The target was a RidA family protein from Actinomycetota.

Target sequence: MNNRNHIEHVAHVDGVERSYVAATTLGDLVFPCGQIPMLPDGSIPEDITSQTKVCLDNLEKTLLRCGSGLDRILQITVYLAEKEEFEAYDLAWRERFAGMPRPPRTSIFVADFRGAKRIEISAIAVREQGME

Starting antibody Fv, numbered sequentially along each chain: VH: DVQLQESGPSLVKPSQTLSLTCSVTGDSIEYKAWSWIRKFPGNRLEYMGFVVLKDSTKYNPSLKSRISITRDTSKNQYYLDLNSVTTEDTATYYCANYDLEYWGQGTLVTVSA VL: DIVLTQSPATLSVTPGNSVSLSCRASQSLDFVLHWYQQKSHESPRLLIKYANHRESGIPSRFSGSGSGTDFTLSINSVETEDFGMYFCQQSLKFPFTFGGGTKLEIK

Structure prediction before any mutation:
């Protein structure tokens, strides 16, 4: 429905109940949950370069599902496990955004992550014109 | 550019195992998911399953325990084994990446006595 | 499994005219619906991903629209090279599924 104040909740596709939803939307604004470098089977690559690529692919898929895309990011925050991994992460990032607008990015090093991930991405994006 | 090519026999007898190879060039298969799809006579397409890191797989329930998808990252290849085939498994078999953006040319496999 | 129903099954068109192909899903897909073209003796070719994102190299006469359960592929000014089969495909819930196809043929 076309309610300016209506917050839409986007459920996870796998039917597993979690303490958070896959995304929320308000009008044209899209707020996906934190994206992690998980492959379709639930596994996570070992190295930061592969993890960055997978994490960005997962972000893209979530945004596309919501009528948005990587070229429509308004703001992005990247959480990293290790400062020595920054150059490899940044190289993979630059490669992925080659040929498209580079979103405003903040990179932050955290104390720790649960599990094997070494990167997590939070973003705010906007739907394409003509979306409901 | 990523390219995929199927190879294997074009004729398989009923009750035998259908075995196909997909050779991938232009990208490493190691940290991506790779799929098999088949197209039956009459234009019905079926997504069969995928393989990914550490040989983890997910299969269409319609194939039950008959399907096995494996990979060899040193050869940059992945494989389909379909056991106990019948004439109803006659189809054109395609390999493709997980997102179905890049497809092989397809190989017709006929199951006939 | 999510059932995708394509209509019409066959569409006859004179080159230069425009057409619309329908795909209806048995449950909401949000935007996670893709369109493929398959010509005789070729593999499927991705045209439109996520309902309305034209793939690189696909002519601008192809466009997609819709969300939820109703999706449309439009071809403006059909060319002779466009004749063949068109399939919709969902990748929201496993197992991923395809529609039964629409055959686009010369009138």
């Amino acid at each position: 429905m076309n309610n300016r104040n209506h917050i839409e909740h986007v459920a996870h596709v796998d039917g597993v109940e979690r303490s958070y939803v896959a995304a929320t939307t308000l009008g044209d604004l899209v707020f996906p949950c934190g994206q992690i470098p998980m492959l379709p089977d639930g596994s996570i690559p070992e190295d930061i370069t592969s993890q960055t690529k997978v994490c960005l692919d997962n972000l893209e898929k979530t945004l596309l599902r919501c009528g948005s895309g990587l070229d429509r990011i308004l703001q992005i925050t990247v959480y990293l496990a290790e400062k020595e991994e920054f150059e490899a992460y940044d190289l993979a990032w630059r490669e992925r955004f080659a040929g498209m607008p580079r979103p405003p990015r903040t990179s932050i090093f955290v104390a720790d992550f649960r599990g094997a991930k070494r990167i997590e991405i939070s973003a705010i994006a906007v739907r394409e014109q003509g979306m409901e | 550019d990523v390219q995929l090519q199927e190879s294997g026999p074009s004729l398989v007898k009923p009750s035998q195992t259908l075995s196909l190879t997909c050779s991938v060039t232009g990208d490493s298969i190691e940290y991506k998911a790779w799929s098999w799809i088949r197209k039956f006579p009459g234009n019905r397409l079926e997504y069969m399953g995928f393989v990914v890191l550490k040989d983890s797989t997910k299969y269409n329930p319609s194939l039950k325990s008959r399907i096995s998808i494996t990979r060899d990252t040193s050869k940059n290849q992945y494989y389909l084994d379909l056991n106990s085939v019948t004439t109803e498994d006659t189809a054109t078999y395609y390999c493709a990446n997980y997102d179905l953006e890049y497809w092989g040319q397809g190989t017709l496999v006929t199951v006939s006595a | 499994d999510i059932v995708l129903t394509q209509s019409p099954a066959t569409l006859s068109v004179t080159p230069g005219n425009s057409v619309s192909l329908s795909c209806r899903a048995s449950q909401s897909l949000d935007f996670v619906l893709h369109w493929y073209q398959q010509k005789s003796h070729e593999s499927p070719r991705l045209l439109i991903k996520y309902a309305n994102h034209r793939e690189s190299g696909i002519p601008s006469r192809f466009s997609g629209s819709g969300s939820g359960t109703d999706f449309t592929l439009s071809i403006n000014s059909v060319e002779t090279e466009d004749f063949g089969m068109y399939f919709c495909q969902q990748s929201l819930k496993f197992p991923f599924t395809f529609g039964g196809g629409t055959k686009l043929e010369i009138k």

All structures and effects on binding are estimates from computational prediction, and none was measured.

Trial 1 combined heavy-chain Leu53Phe with light-chain Asp30Tyr, Tyr50Ile and Leu92Val. In the starting design, the initial reference, Leu53 touched target Leu39 and Asp30 formed a salt bridge with target Arg65. Tyr50 lay against target Leu64 and Arg65, and Leu92 against Val13 and Arg65. The result was a much worse predicted binder, with no reliable pose. Disturbing several partners of Arg65 at once may have been responsible.

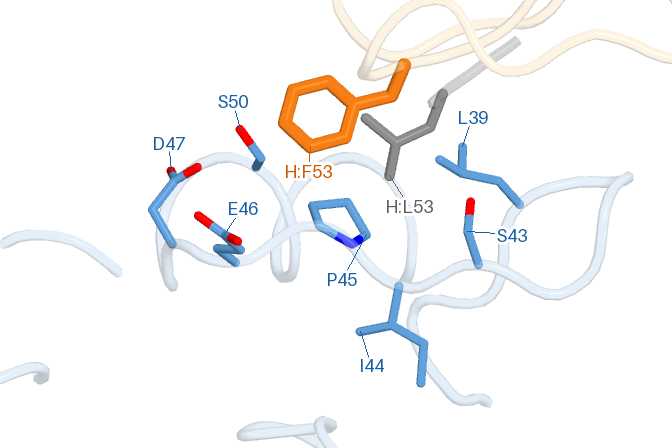
Heavy-chain Leu53Phe near target Leu39, Ile44 and Pro45, with the old side chain gray, the new one orange and target residues blue. Throughout, dashed lines are the polar contacts of just the one model drawn; the text follows the consensus of the predictions, so the two can differ.

Trial 2 tested light-chain Phe31Arg, replacing a CDR-L1 ring that rested on target Arg65, Cys66, Gly67 and Met131. Predicted binding moved in neither direction, and the reference was kept. The arginine lost that packing and sat near the like charge of target Arg127. Light-chain Lys49 gained contact with target Leu64, while Leu92 left Arg65. The ring appeared dispensable.

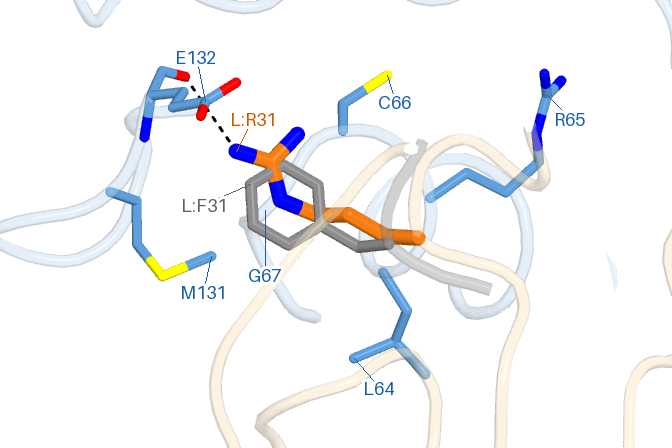
Light-chain Phe31Arg beside target Arg65, Cys66, Gly67 and Met131.

Trial 3 introduced heavy-chain Ala33Pro and Leu53Tyr with light-chain Tyr50Trp and Leu92Thr. Ala33 had touched target Pro40 and Leu53 target Leu39, while both light-chain residues had flanked target Arg65. Following these substitutions, the target was expected to be bound far more weakly than by the reference. No dependable pose emerged. Proline could have strained the loop, or tryptophan crowded its site, but their effects were not separated.

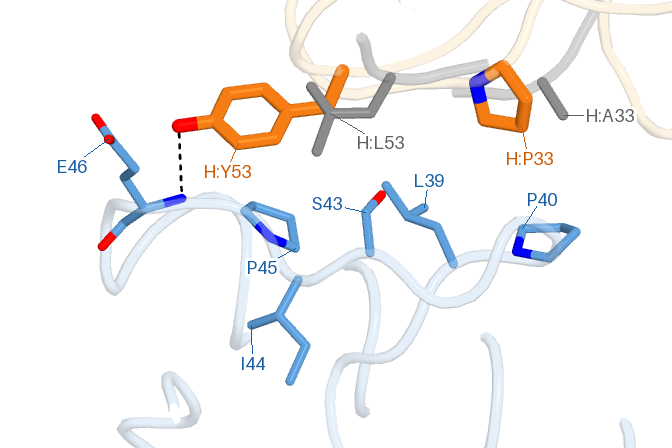
Heavy-chain Leu53Tyr and Ala33Pro near target Leu39, Pro40, Ile44 and Pro45.

Trial 4 made the single substitution light-chain Val32Arg, at a residue packed against target Arg65. In predicted binding, the variant was far inferior to the reference. It could not be placed with confidence, probably because a long, positive side chain next to Arg65 brought both repulsion and crowding.

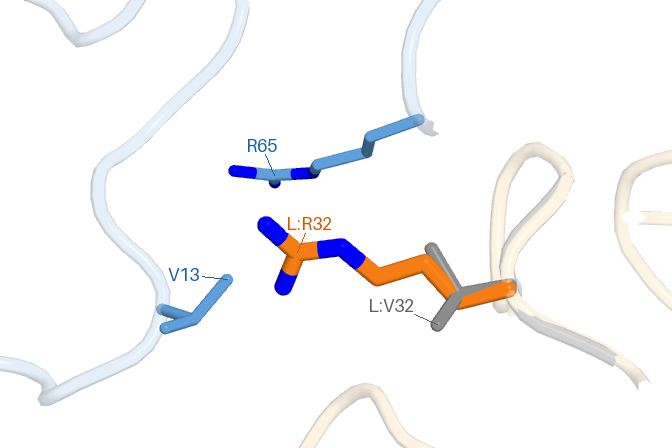
Light-chain Val32Arg, laid onto the reference pose, with target Val13 and Arg65.

Trial 5 comprised heavy-chain Asp55Gly and light-chain Asp30Glu, Phe31Leu and Asn52Gln. Asp55 had no stable contact, Asp30 paired with target Arg65, Phe31 covered target residues 65 to 67 and Met131, and Asn52 grazed target Glu128 and Met131. Predicted binding was essentially unchanged, and the reference stood. Glu30 preserved the salt bridge, and Gln52 hydrogen-bonded to Glu128 and packed against Met131. Leu31 retained only Met131, and light-chain Leu92 lost Arg65, so gains and losses may have cancelled.

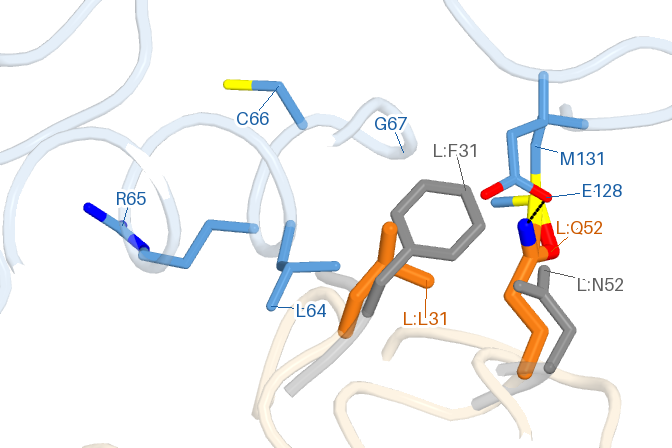
Light-chain Phe31Leu and Asn52Gln near target Arg65, Glu128 and Met131.

Trial 6 joined heavy-chain Leu53Tyr to light-chain Phe31Arg, Val32Asp and Asn52Arg. Leu53 had touched target Leu39, Phe31 the patch around target Cys66, and Val32 target Arg65, while Asn52 had only brushed Glu128 and Met131. Predicted binding went up, and this variant became the reference, carrying all four substitutions forward.

Tyr53 extended its packing from Leu39 to target Ile44 and Pro45, and Asp32 added a salt bridge while remaining against Arg65. Arg31 again lay near target Arg127, and Arg52 grazed target Glu132. Light-chain Leu92 exchanged its Arg65 contact for a backbone hydrogen bond with target Asp14, and light-chain His53 lost its bond to Glu128. The complementary charge and broader aromatic surface were plausible contributors, although neither was isolated.

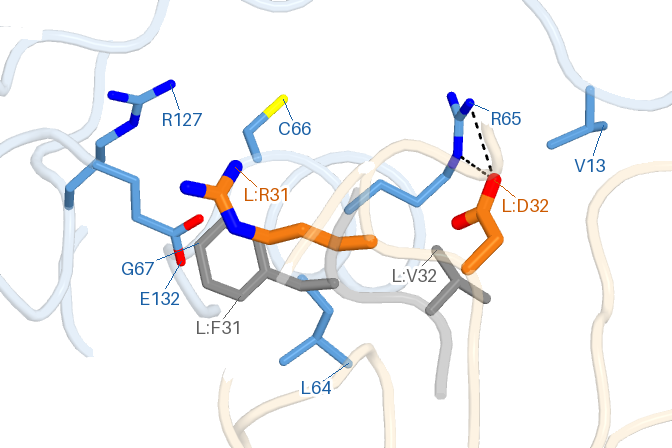
Light-chain Phe31Arg and Val32Asp near target Arg65, Cys66 and Arg127.

Trial 7 examined light-chain Phe96Tyr, at a CDR-L3 position with no persistent target contact. Following this substitution, the target was predicted to be bound better than by the reference, and the variant took its place. Tyr96 packed against target Asp14 and hydrogen-bonded to it. Light-chain Arg31 and Lys49 gained contacts with target Cys66 and Leu64, respectively, while heavy-chain Lys54 lost a salt bridge to target Glu46. The added hydroxyl, able to donate a hydrogen bond to a carboxylate, most likely explained the gain.

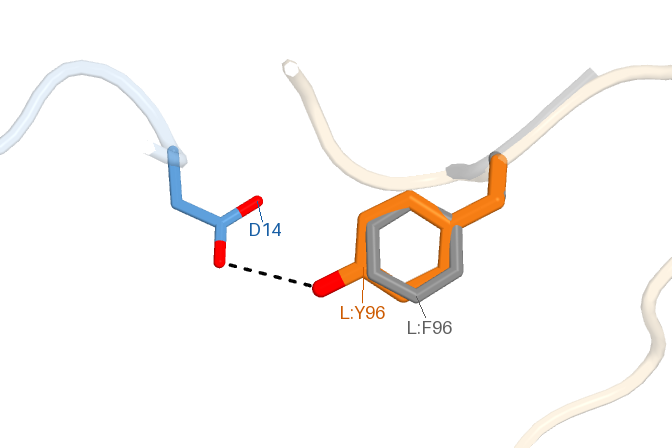
Light-chain Phe96Tyr beside target Asp14.

Trial 8 combined heavy-chain Tyr98Phe and Asp99Asn with light-chain Arg31His and Asp32Glu. In CDR-H3, Tyr98 had rested on target Pro40 and Asp99 had paired with target Lys61. Arg31 had lain along target residues 65 to 67, and Asp32 had paired with Arg65. The modelled binding was far inferior to that of the reference, and no trustworthy pose was found. Although each change was modest, neutralizing one acid and lengthening the other may have disrupted both salt bridges.

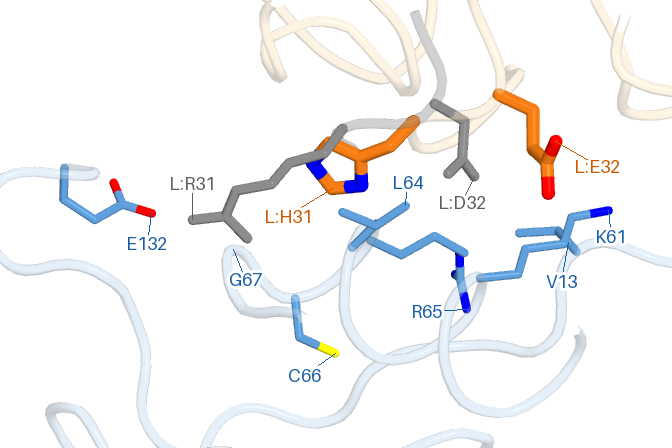
Light-chain Arg31His and Asp32Glu near target Arg65, Cys66 and Gly67.

Trial 9 introduced heavy-chain Tyr98Trp and light-chain Asp32Arg, Tyr50Phe and Leu92Arg. Tyr98 had contacted target Pro40, Asp32 target Arg65, Tyr50 target Leu64 and Arg65, and Leu92 target Val13 and the Asp14 backbone. This gave a much poorer predicted binder, without a settled pose. Arginine at position 32 had been unfavorable alone in trial 4, so repulsion from Arg65 was a likely factor.

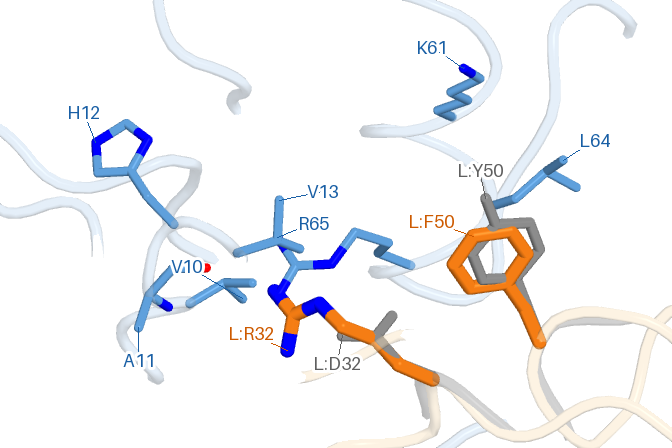
Light-chain Tyr50Phe and Asp32Arg, laid onto the reference pose, near target Val13, Leu64 and Arg65.

Trial 10 tested heavy-chain Ser56Glu with light-chain Arg31His, Tyr50Met and Tyr96Arg. Ser56 and Tyr96 had hydrogen-bonded to target Asp41 and Asp14, respectively, and Arg31 and Tyr50 had packed around target Arg65. Predicted binding fell sharply, and the pose was uncertain. Glutamate facing Asp41 would oppose two negative charges, though losing either tyrosine could also have mattered.

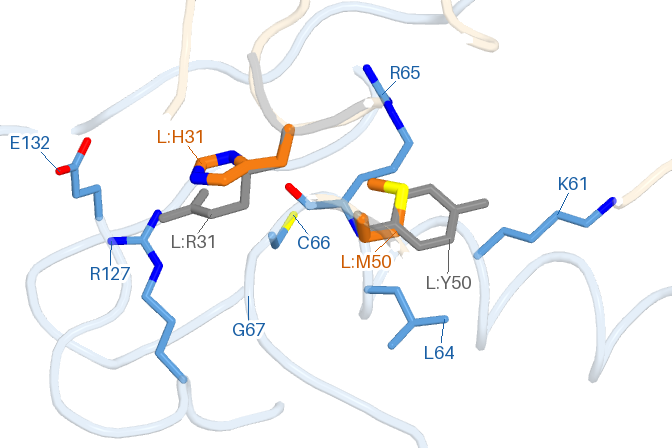
Light-chain Arg31His and Tyr50Met, laid onto the reference pose, near target Leu64, Arg65 and Cys66.

Trial 11 made the substitution light-chain Phe94Tyr, at a residue whose backbone hydrogen-bonded to target Asp14. The target was expected to be bound about as well as by the reference, which was retained. Tyr94 kept the same bond and added nothing. Unlike the hydroxyl at position 96, this one apparently found no partner on the target.

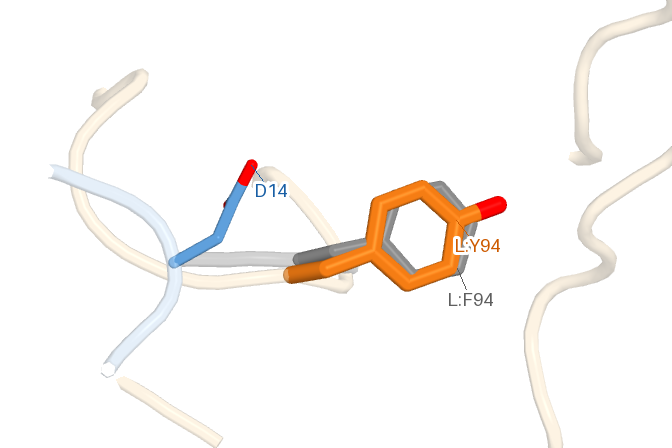
Light-chain Phe94Tyr beside target Asp14.

Trial 12 comprised heavy-chain Tyr31Phe, Lys54Asn and Asp99Glu with light-chain Tyr50His. Tyr31 had lain against target Pro45 and Ser50, and Lys54 had no lasting contact. Asp99 had paired with target Lys61, and Tyr50 had covered target Leu64 and Arg65. The variant was computed to bind far less well than the reference and had no reliable placement. A smaller ring at position 50 or a displaced carboxylate at 99 might have contributed, but the cause remained unresolved.

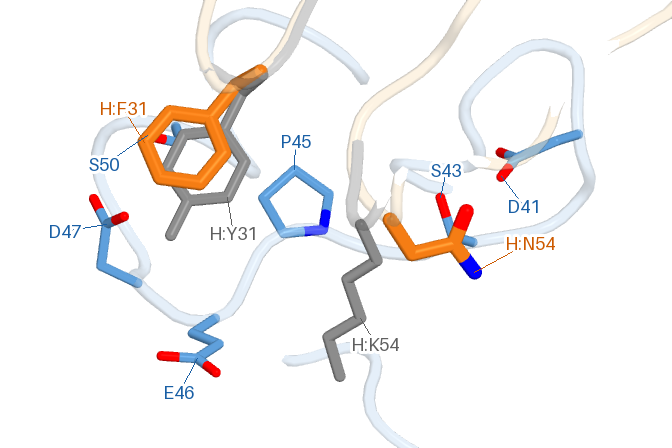
Heavy-chain Tyr31Phe and Lys54Asn, laid onto the reference pose, near target Pro45, Glu46 and Ser50.

Trial 13 restored three starting residues through heavy-chain Tyr53Leu and light-chain Arg31Phe and Tyr96Phe, and added light-chain Asp30Glu. Tyr53 had packed against target Leu39, Ile44 and Pro45 and hydrogen-bonded to Glu46. Arg31 had lain along target residues 65 to 67, Tyr96 had bonded to target Asp14, and Asp30 by then only grazed target Val10. The outcome was a much weaker predicted binder.

Leu53 kept Leu39 and Pro45 but lost Ile44 and Glu46, and Phe96 no longer engaged Asp14. Phe31 and Glu30 made only glancing contacts. The losses suggested that the two tyrosines mattered, though only position 96 had been tested alone.

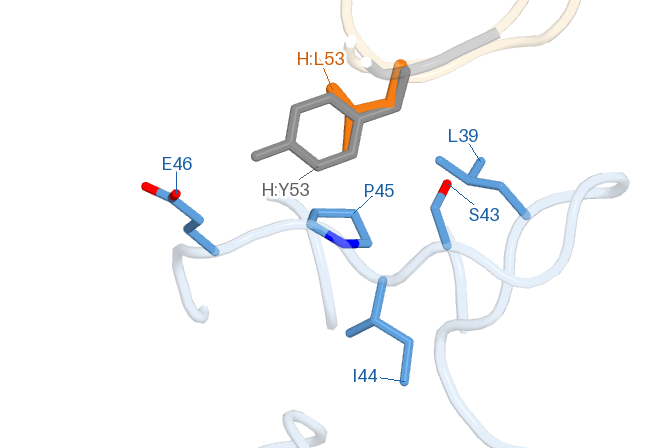
Heavy-chain Tyr53Leu beside target Leu39, Ile44, Pro45 and Glu46.

Trial 14 tested heavy-chain Ala33Lys, replacing a methyl group that touched target Pro40. Predicted binding dropped steeply, and no credible pose remained. Pro40 was also enclosed by heavy-chain Phe50 and Tyr98, which probably left little room for a long, charged side chain. Target Lys61 may have added repulsion.

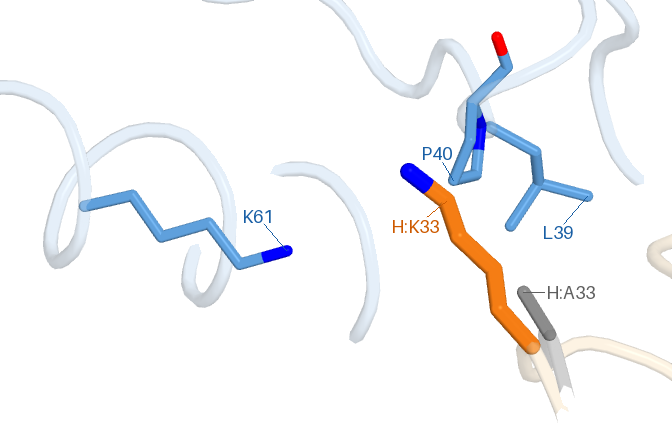
Heavy-chain Ala33Lys, laid onto the reference pose, with target Leu39, Pro40 and Lys61.

Trial 15 examined light-chain Leu92Val. The leucine had packed against target Val13 and shared a backbone hydrogen bond with Asp14. Following this substitution, the target was predicted to be bound far less well than by the reference. Val92 scarcely reached Val13, the backbone bonds from light-chain residues 92 and 94 to Asp14 disappeared, and light-chain Arg31 left target Cys66 and Gly67. The shorter, β-branched side chain apparently could not hold CDR-L3 against the target, which may also have affected trials 1 and 3.

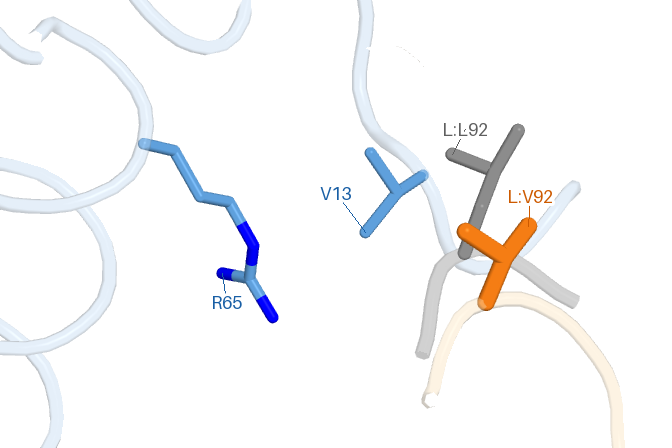
Light-chain Leu92Val with target Val13 and Arg65.

Trial 16 combined heavy-chain Tyr98Ile with light-chain Tyr50Gly, Arg52Ala and Tyr96Phe. The tyrosines had engaged target Pro40, Leu64 with Arg65, and Asp14, respectively. In the reference, Arg52 touched target Met131 and hydrogen-bonded to the Gly130 backbone. In expected binding, the variant was far inferior, and its pose was undetermined. Removing packing surface and hydrogen bonds at several sites probably left too little to anchor it.

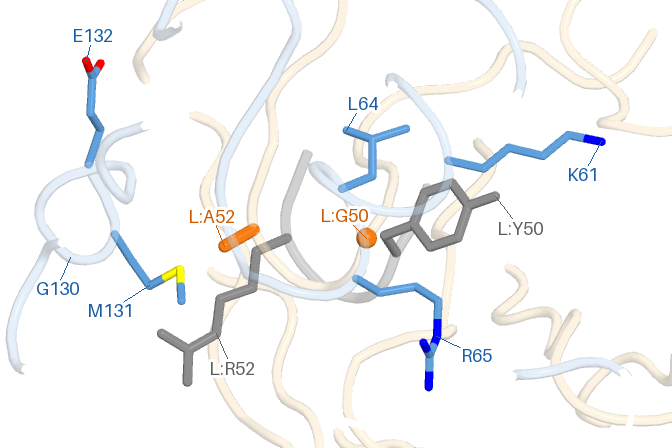
Light-chain Arg52Ala and Tyr50Gly, laid onto the reference pose, near target Leu64, Arg65, Gly130 and Met131.

The best design overall came from trial 7 and carried heavy-chain Leu53Tyr with light-chain Phe31Arg, Val32Asp, Asn52Arg and Phe96Tyr. It was predicted to bind better than the starting design, and its interface was modelled with moderate confidence.

Final sequence: VH: DVQLQESGPSLVKPSQTLSLTCSVTGDSIEYKAWSWIRKFPGNRLEYMGFVVYKDSTKYNPSLKSRISITRDTSKNQYYLDLNSVTTEDTATYYCANYDLEYWGQGTLVTVSA VL: DIVLTQSPATLSVTPGNSVSLSCRASQSLDRDLHWYQQKSHESPRLLIKYARHRESGIPSRFSGSGSGTDFTLSINSVETEDFGMYFCQQSLKFPYTFGGGTKLEIK

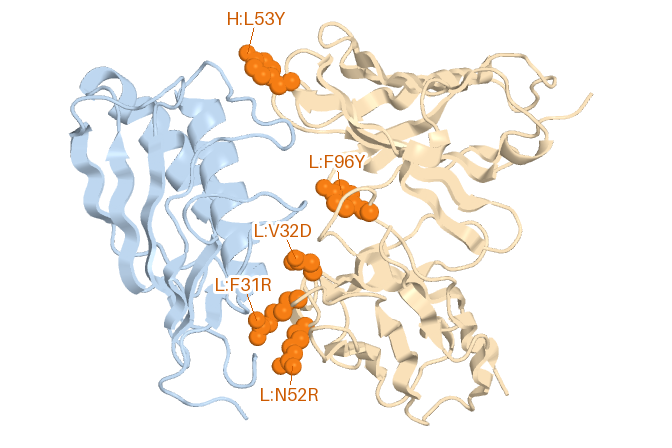
The whole final complex, with the target pale blue, the binder pale orange and side chains that differ from the start as orange spheres.

On the light chain, the predictions favored leucine at 92 against target Val13 and tyrosine at 96 to hydrogen-bond with Asp14, each supported by a single substitution. They also favored aspartate at 32 facing target Arg65 and tyrosine at 50 over Leu64 and Arg65, although those two choices were tested only in combinations. Light-chain position 31 was more permissive, and 94 accepted phenylalanine or tyrosine.

On the heavy chain, the favored design surrounded target Pro40 with a small residue at 33 and aromatic rings at 50 and 98. It placed tyrosine at 53 across target Leu39, Ile44 and Pro45, serine at 56 beside Asp41, and aspartate at 99 opposite Lys61. Of these positions, only 33 was changed alone. The predictions argued most directly against long, positive side chains at light-chain 32 or heavy-chain 33, and against shortening light-chain Leu92 to valine.